The target is the CobQ/CobB/MinD/ParA nucleotide binding domain-containing protein from Campylobacter.

Target sequence: MIITFSHPKGGVGKSLLAFNYSVYCEKRENPIIIDLDGQHSISNFNKLRVAKSSLKPLNIKTFSSIDELANFLNNVSENQKIIIDTGGFDSSFNRVALTFADKIITPVSDNPVELMRLYDFSQILKEISAAAGRELKALIVLNRIHVSLKNNIVKEQFANVDNFIFLKSIVRDRAKIKYSVTDGLSVFDEKKSLKDSKANSELKELFKEINKI

Starting binder sequence: MSRKIRGFNKEIAVKSFYEQMKKILKKIKKEGTFDDDARELLKIVKKSDGKLTFKDLKKIYKILKRYMKKNNVDPDDQYLIITLSQILKNME

Co-folded model of the target and the binder:
Amino acid sequence: MIITFSHPKGGVGKSLLAFNYSVYCEKRENPIIIDLDGQHSISNFNKLRVAKSSLKPLNIKTFSSIDELANFLNNVSENQKIIIDTGGFDSSFNRVALTFADKIITPVSDNPVELMRLYDFSQILKEISAAAGRELKALIVLNRIHVSLKNNIVKEQFANVDNFIFLKSIVRDRAKIKYSVTDGLSVFDEKKSLKDSKANSELKELFKEINKI
Amino acid sequence: MSRKIRGFNKEIAVKSFYEQMKKILKKIKKEGTFDDDARELLKIVKKSDGKLTFKDLKKIYKILKRYMKKNNVDPDDQYLIITLSQILKNME
């Protein structure tokens, strides 16, 4: 199972969810994480995890060419969970990651600049779908949502985009999601006295929905 | 074990590949190295008239891979070979 986290701008919000998902899956599925991010976000979070905790490090792989990436993805067992965190939009690495994906997870915020880029992302998905000979759809996740904004405004704006599917789960803007990675921790790794129960519940709901589809 | 693509549409994939090959061959002819491999690729693509067979695609794969290795093609342009490899695996 190949799960690709992709966004038209990239960014920390996507990588934060991909890191937390990777830790969520670690015990039961022993995932291999592919870090294609230009800032190496998940790799850096994992370095902090090794340096600042006794927790099991993530199994991260990087690739120097799209040939190496494609060969790996072609030869990996169907039972092996692969989690790909993409880099900048519309690179050859990102196109390979999308081509091989079983599920494409696209976290989006209520930021107007991020929302404007989604139309371009839909068009690029159509191009990759044609080249791959299959229909690629993005599973859109409302992420870092502020309490004062209507969630349905985003869903309504993209209702006519036929290659987007909006997940039911919503992740609000939570300080613990943003800052737990500074200690190499997911929200699931926090000690009981420091846990954010809302962040935990929101991410568990999301990750159960991702695994179910 | 090779991955099977769920919902693979052979006609869409082959048509998309054919159009991409035409674009690359025009670019090669205009500003690239139009060697014997490029000439053979053009011959196969033109003779097919948009209906590339499995045999045609296998032949294109070998020649295109050789051309791109020989002419030091940009890694970003190598995505075409990866899509062809996936088409061949799903048609097999």

All structures and all effects described here were computed from models of the complex and their interfaces; none was measured in an experiment.

The first step put lysine in place of Met1 and serine in place of Phe8, both in the binder's N-terminal loop. The predicted consequence of the two edits was weakened binding, so the starting design was kept. Met1 had made only slight contact with the target's Asn74 and Val76, whereas Phe8 had rested against the target's Gly133. The variant's modelled placement was not reliable enough to read new contacts. Serine is much smaller and more polar than phenylalanine, so lost nonpolar contact may have contributed, but the edits were not separated.

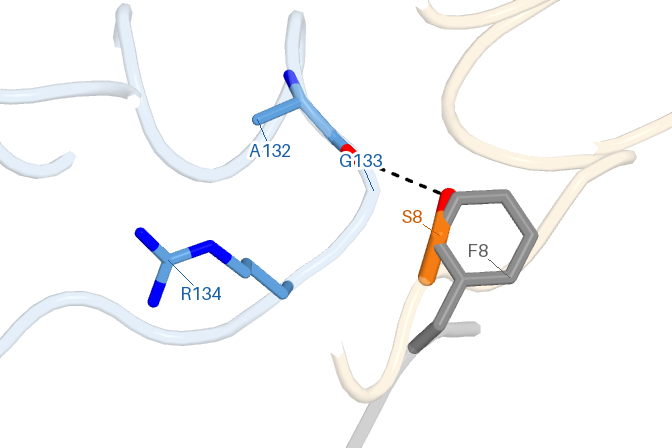
Close-up of serine (orange) in place of Phe8 (gray) on the binder, with the target's Ala132, Gly133 and Arg134 in blue. Dashes in these pictures mark polar contacts in a single prediction; the description keeps to bonds found in a majority of the models.

The next step put asparagine in place of Ala13, in the binder's first helix, and glutamine in place of Lys89, near the end of its fourth. With both edits in place, the binder was predicted to underperform the best design so far, which stayed unchanged. Ala13 had lightly touched the target's Ala130, Ala132 and Gly133, and Lys89 had hydrogen-bonded to the target's Asn74. No trustworthy placement emerged for the variant. The larger, polar asparagine may have suited the alanine-rich surface poorly, though the change at Lys89 could equally have mattered.

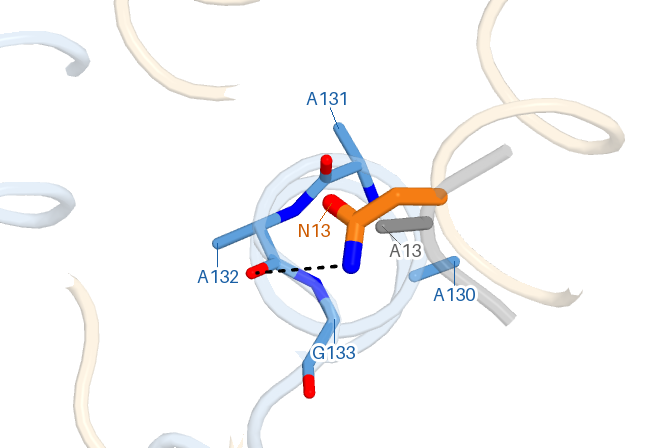
Close-up of asparagine in place of Ala13 on the binder, with the target's Ala130, Ala131, Ala132 and Gly133.

Three edits followed: tryptophan in place of Arg3 in the N-terminal loop, and proline in place of Tyr79 and glutamine in place of Ile87, both in helix 4. Probably, by the model's estimate, they left the binder binding the target less tightly, and they were not carried forward. Arg3 had lain against the target's Ile2 and formed a salt bridge with its Asp102. Tyr79 had covered the target's Arg95 and Val96 and hydrogen-bonded to Thr99, while Ile87 had only grazed Ala131. The new contacts could not be read with confidence. Tryptophan cannot replace arginine's positive charge, and proline tends to disrupt helices; either could have contributed.

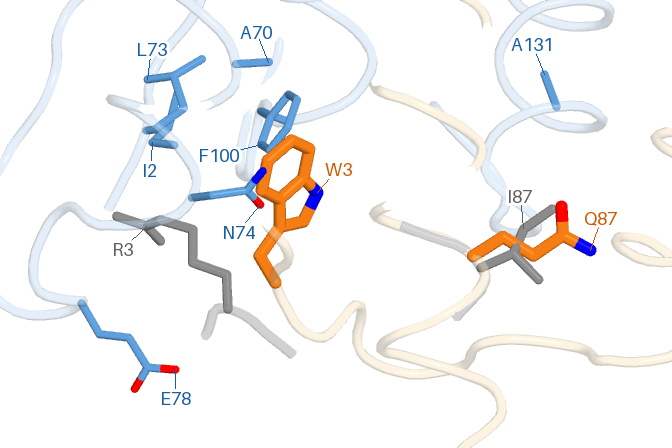
Close-up of tryptophan in place of Arg3 and glutamine in place of Ile87, with the variant laid onto the earlier design's pose and the target's Ile2, Ala70, Leu73, Asn74, Glu78, Phe100 and Ala131 drawn.

The next step made a single edit, glutamine in place of Pro75 in the binder's helix 4. Taken on its own, this edit was predicted to favor binding, and it was carried forward. Pro75 had made only slight contact with the target's Ile66 and Ser92; Gln75 formed a hydrogen bond to Ser92. That added polar contact is a plausible reason for the gain.

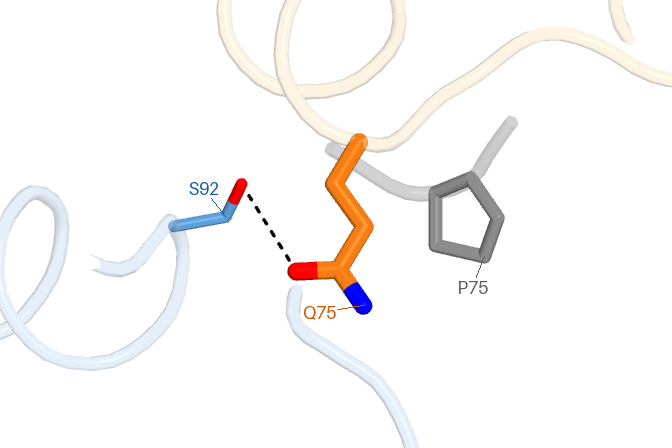
Close-up of glutamine in place of Pro75 on the binder, with the target's Ser92.

Threonine then took the place of Ile5 in the N-terminal loop, and arginine the place of Lys89 in helix 4. The predicted affinity conferred by the pair exceeded that of the best design so far, and both edits were carried forward. Thr5 still lay against the target's Arg134, as Ile5 had. At position 89, the hydrogen bond to the target's Asn74 gave way to close packing of Arg89 on the same residue. Arg3 lost its packing on the target's Ile2. The contacts did not clearly explain the improvement, nor did the step show which edit produced it.

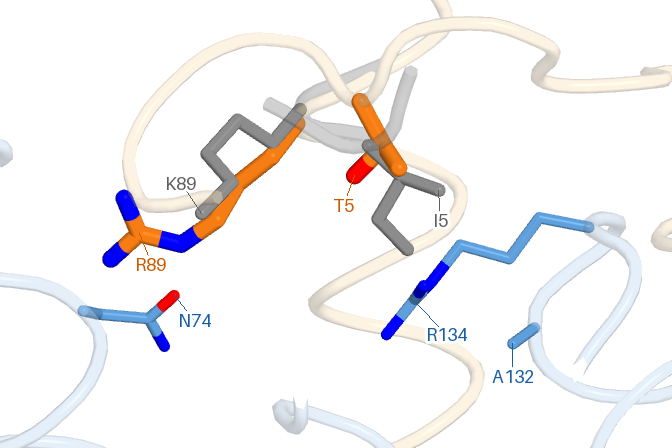
Close-up of threonine in place of Ile5 and arginine in place of Lys89 on the binder, with the target's Asn74, Ala132 and Arg134.

The next step combined serine in place of Met1 in the N-terminal loop, glutamate in place of Lys26 in helix 1 and valine in place of Thr83 in helix 4. For this variant, the interface with the target was predicted to bind about the same, and the best design so far was retained. Ser1 touched the target's Asn74 and Asn75 as lightly as Met1 had touched Asn74. Position 26 had no steady contact before or after, and Val83 kept Thr83's packing on the target's Ala131. Little changed at the interface, in keeping with the result.

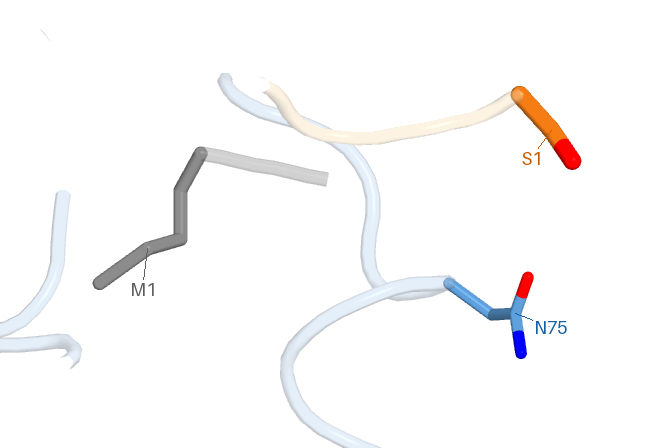
Close-up of serine in place of Met1, with the old binder laid onto the new pose and the target's Asn75 drawn.

Next came threonine in place of Met1 in the N-terminal loop and glutamine in place of Tyr79 in helix 4. The predicted consequence was greatly weakened binding, and neither edit was kept. Met1 had only grazed the target's Asn74, but Tyr79 had packed on Arg95 and Val96 and hydrogen-bonded to Thr99. The variant had no dependable placement. Glutamine is polar but lacks an aromatic ring, so loss of tyrosine's broad packing may have been important, although the edits were tested together.

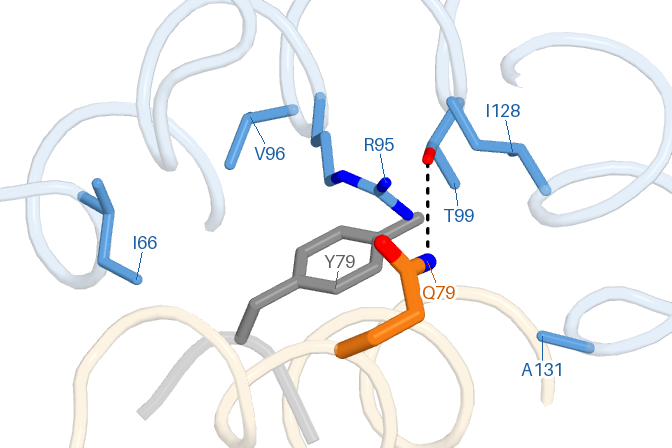
Close-up of glutamine in place of Tyr79 on the binder, with the target's Ile66, Arg95, Val96, Thr99, Ile128 and Ala131.

The following step placed tyrosine in place of Phe8 in the N-terminal loop and leucine in place of Ala13 in helix 1. With these edits, the binder was predicted to underperform the best design so far by a wide margin, and they were dropped. Phe8 had packed on the target's Ala132 and Gly133, while Ala13 had lightly touched Ala130 through Gly133. The variant's position was again too uncertain to interpret. Both replacements add bulk, so crowding against this stretch is one possible explanation; the two effects remain unseparated.

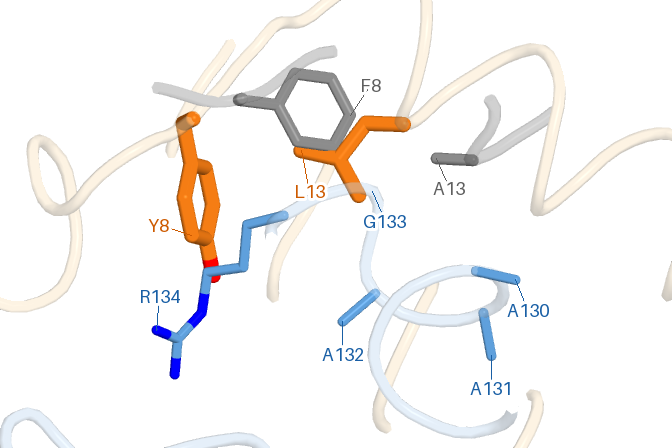
Close-up of tyrosine in place of Phe8 and leucine in place of Ala13 on the binder, with the target's Ala130, Ala131, Ala132, Gly133 and Arg134.

Then glycine replaced Ser2 and asparagine replaced Gly7, both in the N-terminal loop, while leucine replaced Gln20 in helix 1. Probably, the model indicated, these edits left the binder binding the target far less tightly, and the best design so far stood. Yet position 2 still brushed the target's Asn74, position 7 still brushed Gly133 and Arg134, and position 20 had no steady contact in either design. Arg3 even regained packing on the target's Ile2. The contacts therefore did not account for the large loss.

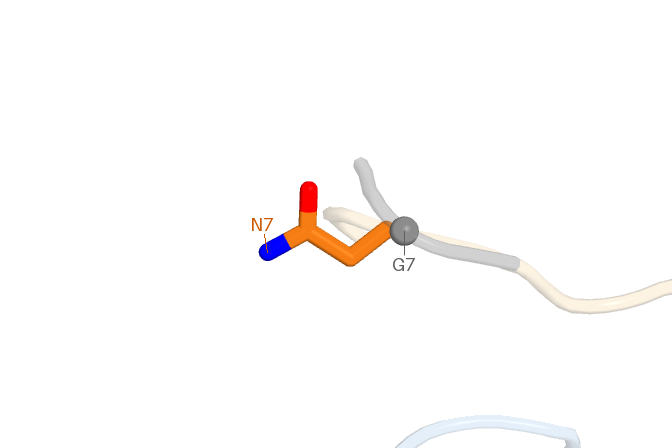
Close-up of asparagine in place of Gly7 on the binder, with no target residue close enough to be drawn.

Another three-edit step put tryptophan in place of Met1 in the N-terminal loop, and leucine in place of Asp76 and threonine in place of Arg89, both in helix 4. Taken together, the edits were predicted to disfavor binding, and none was carried forward. Trp1 packed on the target's Asn74 and Asn75, where Met1 had only grazed Asn74. Leu76 lightly touched Ser92 and Arg95, compared with Ser92 alone for Asp76. Thr89, however, lost Arg89's packing on Asn74. Threonine's shorter side chain may have cost contact there, but the leucine edit also removed a negative charge, and the step could not divide the blame.

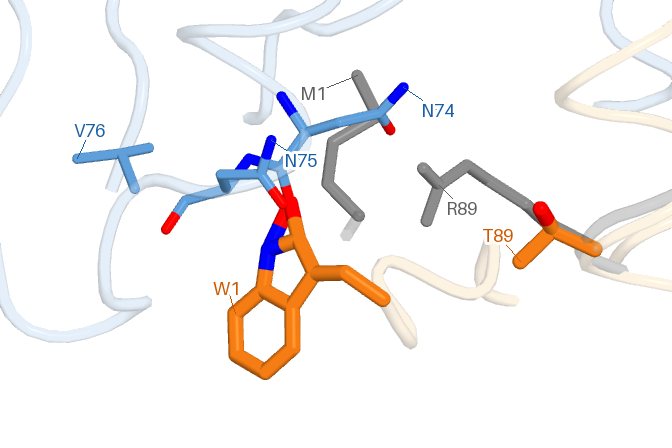
Close-up of tryptophan in place of Met1 and threonine in place of Arg89, with the old binder laid onto the new pose and the target's Asn74, Asn75 and Val76 drawn.

Serine in place of Gly7 in the N-terminal loop was next combined with tyrosine in place of Arg89 in helix 4. The predicted affinity conferred by the pair trailed that of the best design so far, which was left unchanged. Ser7 touched the target's Gly133 and Arg134 as lightly as Gly7 had. Tyr89 lost the packing on Asn74, and Thr5 lost its contact with Arg134. The binder's Arg6 gained a salt bridge with the target's Asp102 and a hydrogen bond to the backbone of Phe100, but also came near the like-charged Arg134. The new contacts evidently did not offset the overall loss in the prediction.

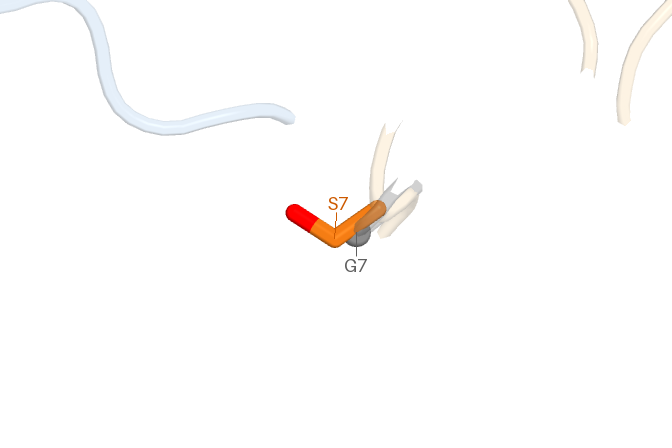
Close-up of serine in place of Gly7 on the binder, with no target residue close enough to be drawn.

A single edit followed, glycine in place of Ser2 in the N-terminal loop. For this variant, the interface with the target was predicted to bind about the same, so the best design so far was kept. Ser2 had only brushed the target's Asn74, and Gly2 made no steady contact. Such a slight contact probably contributed little. The result also suggests that the earlier large loss, in which this edit had two companions, did not come from glycine at position 2 alone.

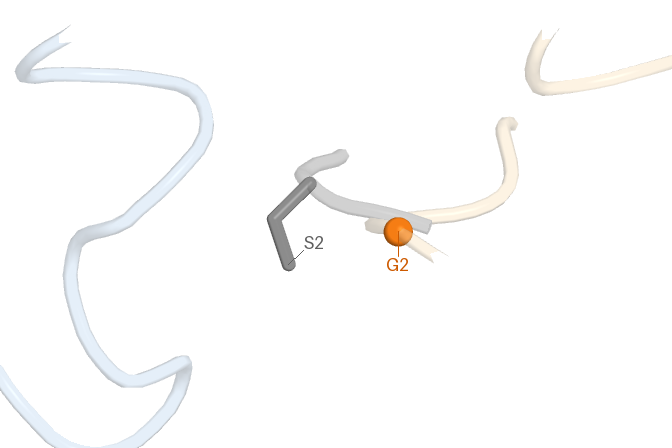
Close-up of glycine in place of Ser2, with the old binder laid onto the new pose and no target residue close enough to be drawn.

Threonine in place of Ile12, in the binder's helix 1, was also tested alone. The predicted consequence was essentially preserved binding, with no new best design. Both side chains packed on the target's Ala130. Threonine is more polar than isoleucine, but it kept the contact, which may be why the change was tolerated.

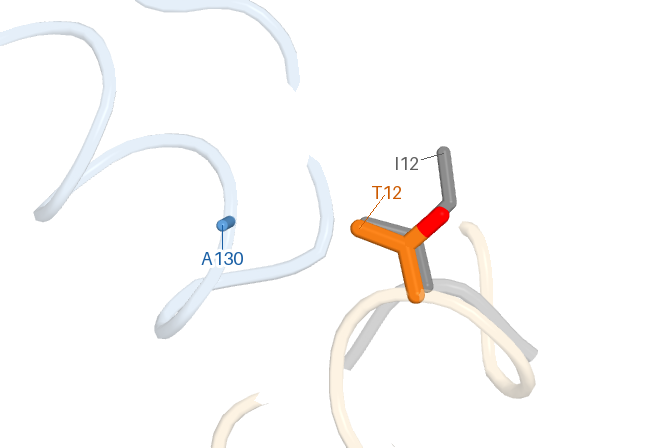
Close-up of threonine in place of Ile12 on the binder, with the target's Ala130.

The next variant carried histidine in place of Ser2 and glutamine in place of Phe8 in the N-terminal loop, together with methionine in place of Tyr79 in helix 4. With the three edits in place, the binder was predicted to fall far short of the best design so far, and they were discarded. His2 gained a hydrogen bond to the target's Asn75, and Gln8 formed one to the backbone of Ala132 in place of Phe8's packing on Ala132 and Gly133. Met79 still covered Arg95 and Val96 but lost the hydrogen bond to Thr99. Arg3 gained contacts with Ile2, Val76 and the backbone of Phe100, whereas Ile12 and Ser16 came away from Ala130, and Thr83 from Ala131. Methionine cannot supply tyrosine's polar group, a likely part of the loss, but not one that was isolated.

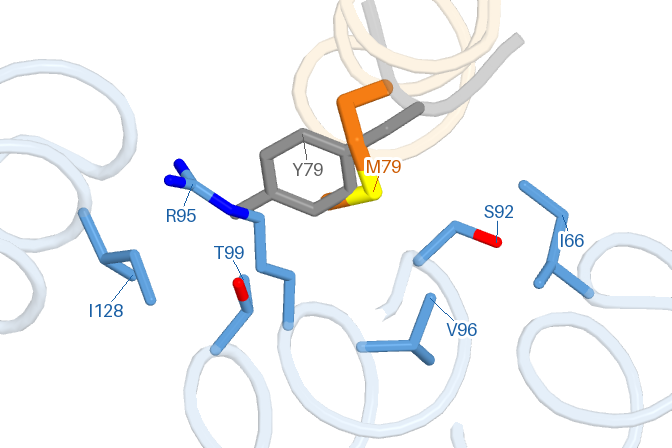
Close-up of methionine in place of Tyr79 on the binder, with the target's Ile66, Ser92, Arg95, Val96, Thr99 and Ile128.

Glutamate in place of Thr5, in the N-terminal loop, was the only edit of the next step. Probably, according to the prediction, it left the binder binding the target about as tightly, and Thr5 was retained. Thr5 had packed on the target's Arg134; Glu5 made no steady contact, despite carrying a charge opposite to arginine's. The contact at position 5 therefore seemed to matter little.

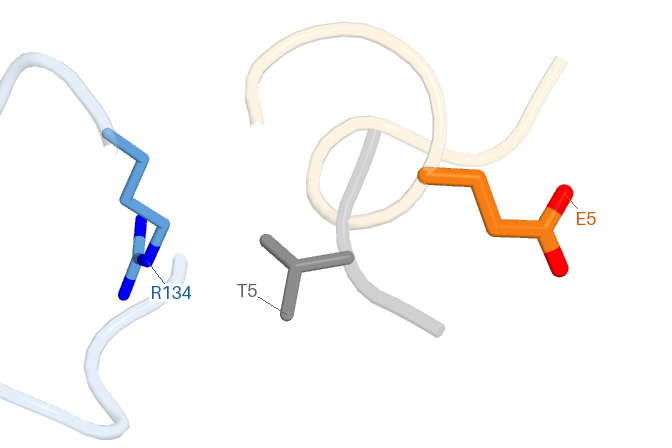
Close-up of glutamate in place of Thr5 on the binder, with the target's Arg134.

Three helix 4 edits came next: proline in place of Gln75, aspartate in place of Gln86 and glutamine in place of Arg89. Taken together, they were predicted to disfavor binding strongly, and the best design so far was unchanged. Gln75 had hydrogen-bonded to the target's Ser92, Gln86 had hydrogen-bonded to Asn74 and packed on Phe100, and Arg89 had packed on Asn74. The altered binder could not be placed reliably. All three positions had contributed contacts, so the combined result did not identify the most damaging edit.

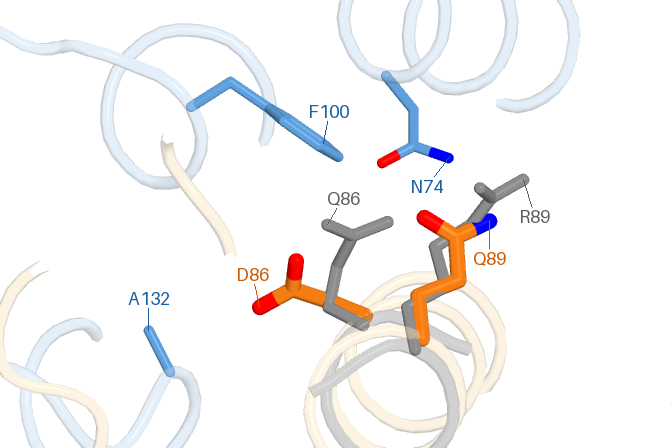
Close-up of aspartate in place of Gln86 and glutamine in place of Arg89 on the binder, with the target's Asn74, Phe100 and Ala132.

Aspartate in place of Gln86 was then tested alone. The predicted affinity conferred by this edit trailed that of the best design so far by a wide margin, and Gln86 was kept. As before, the variant had no dependable placement, so the loss of Gln86's contacts with Asn74 and Phe100 could not be confirmed directly. Aspartate is shorter and negatively charged, and probably a poor substitute for glutamine in both roles. This edit alone was enough for a large predicted loss.

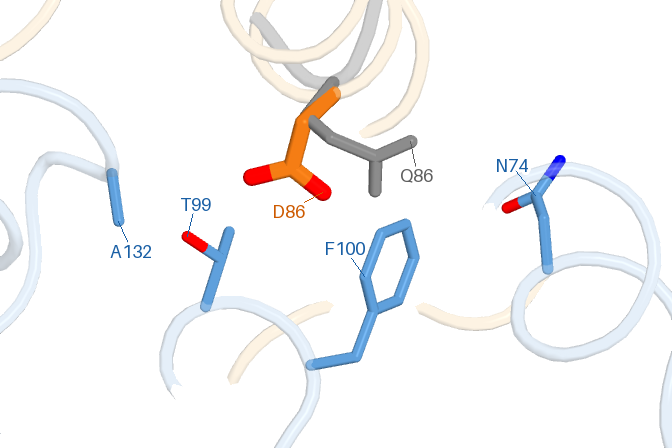
Close-up of aspartate in place of Gln86 on the binder, with the target's Asn74, Thr99, Phe100 and Ala132.

The next step put tyrosine in place of Phe34, in a loop, and lysine in place of Ile81 and valine in place of Thr83, both in helix 4. For this variant, the interface with the target was predicted to bind better, and all three edits were carried forward. Position 34 made no steady contact before or after, and Val83 kept Thr83's packing on Ala131. Lys81, where isoleucine had made no steady contact, formed a salt bridge with the target's Asp67. Gln75 also gained packing on Ser65 and a hydrogen bond to the backbone of Ile66, and Asp76 gained one to the backbone of Ser92. The pairing of opposite charges at position 81 is a reasonable explanation, but its effect was not isolated.

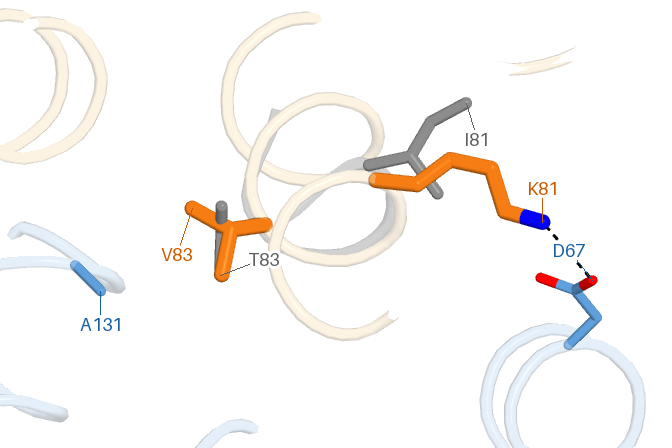
Close-up of lysine in place of Ile81 and valine in place of Thr83 on the binder, with the target's Asp67 and Ala131.

That variant was the overall best design, and it was predicted to bind far better than the starting design. It differed from the start by Thr5, Tyr34, Gln75, Lys81, Val83 and Arg89.

Final binder sequence: MSRKTRGFNKEIAVKSFYEQMKKILKKIKKEGTYDDDARELLKIVKKSDGKLTFKDLKKIYKILKRYMKKNNVDQDDQYLKIVLSQILRNME

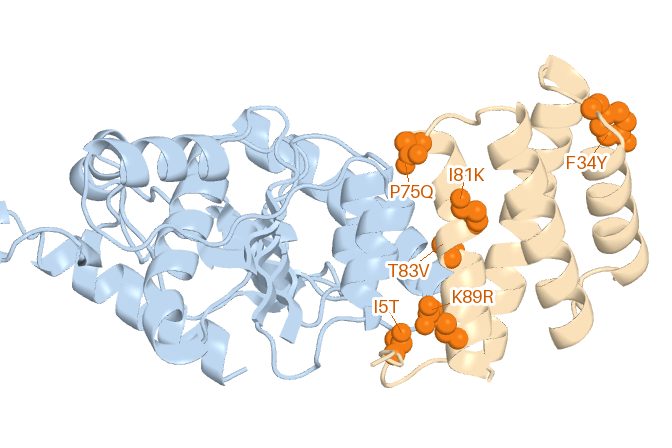
The whole final complex, with the target in pale blue, the binder in pale orange and the side chains that differ from the start as orange spheres.

Overall, the predictions favor a binder whose helix 4 carries much of the interface. Glutamine at position 86, facing the target's Asn74 and Phe100, had the clearest support, since aspartate there was harmful by itself. Glutamine at position 75 was favored over proline near Ser92. Tyrosine at position 79 combined packing on Arg95 and Val96 with a hydrogen bond to Thr99; proline, glutamine and methionine all appeared in weaker variants, though always with other edits. A positive side chain at position 81 suits the target's Asp67, and a long, basic one at position 89 appears to suit Asn74, but neither effect was isolated.

In the N-terminal loop and helix 1, the predictions favor keeping Arg3 near Asp102, Phe8 against Ala132 and Gly133, and the small Ala13 beside the alanine-rich stretch. Replacements at these positions occurred only in weaker combinations, so this advice is tentative. Positions 2, 5 and 12 tolerated glycine, glutamate and threonine, respectively, in single tests. What to avoid, above all, is a short acidic side chain at position 86; more cautiously, also avoid losing tyrosine's combined aromatic and polar character at position 79, or adding bulk or polarity at position 13.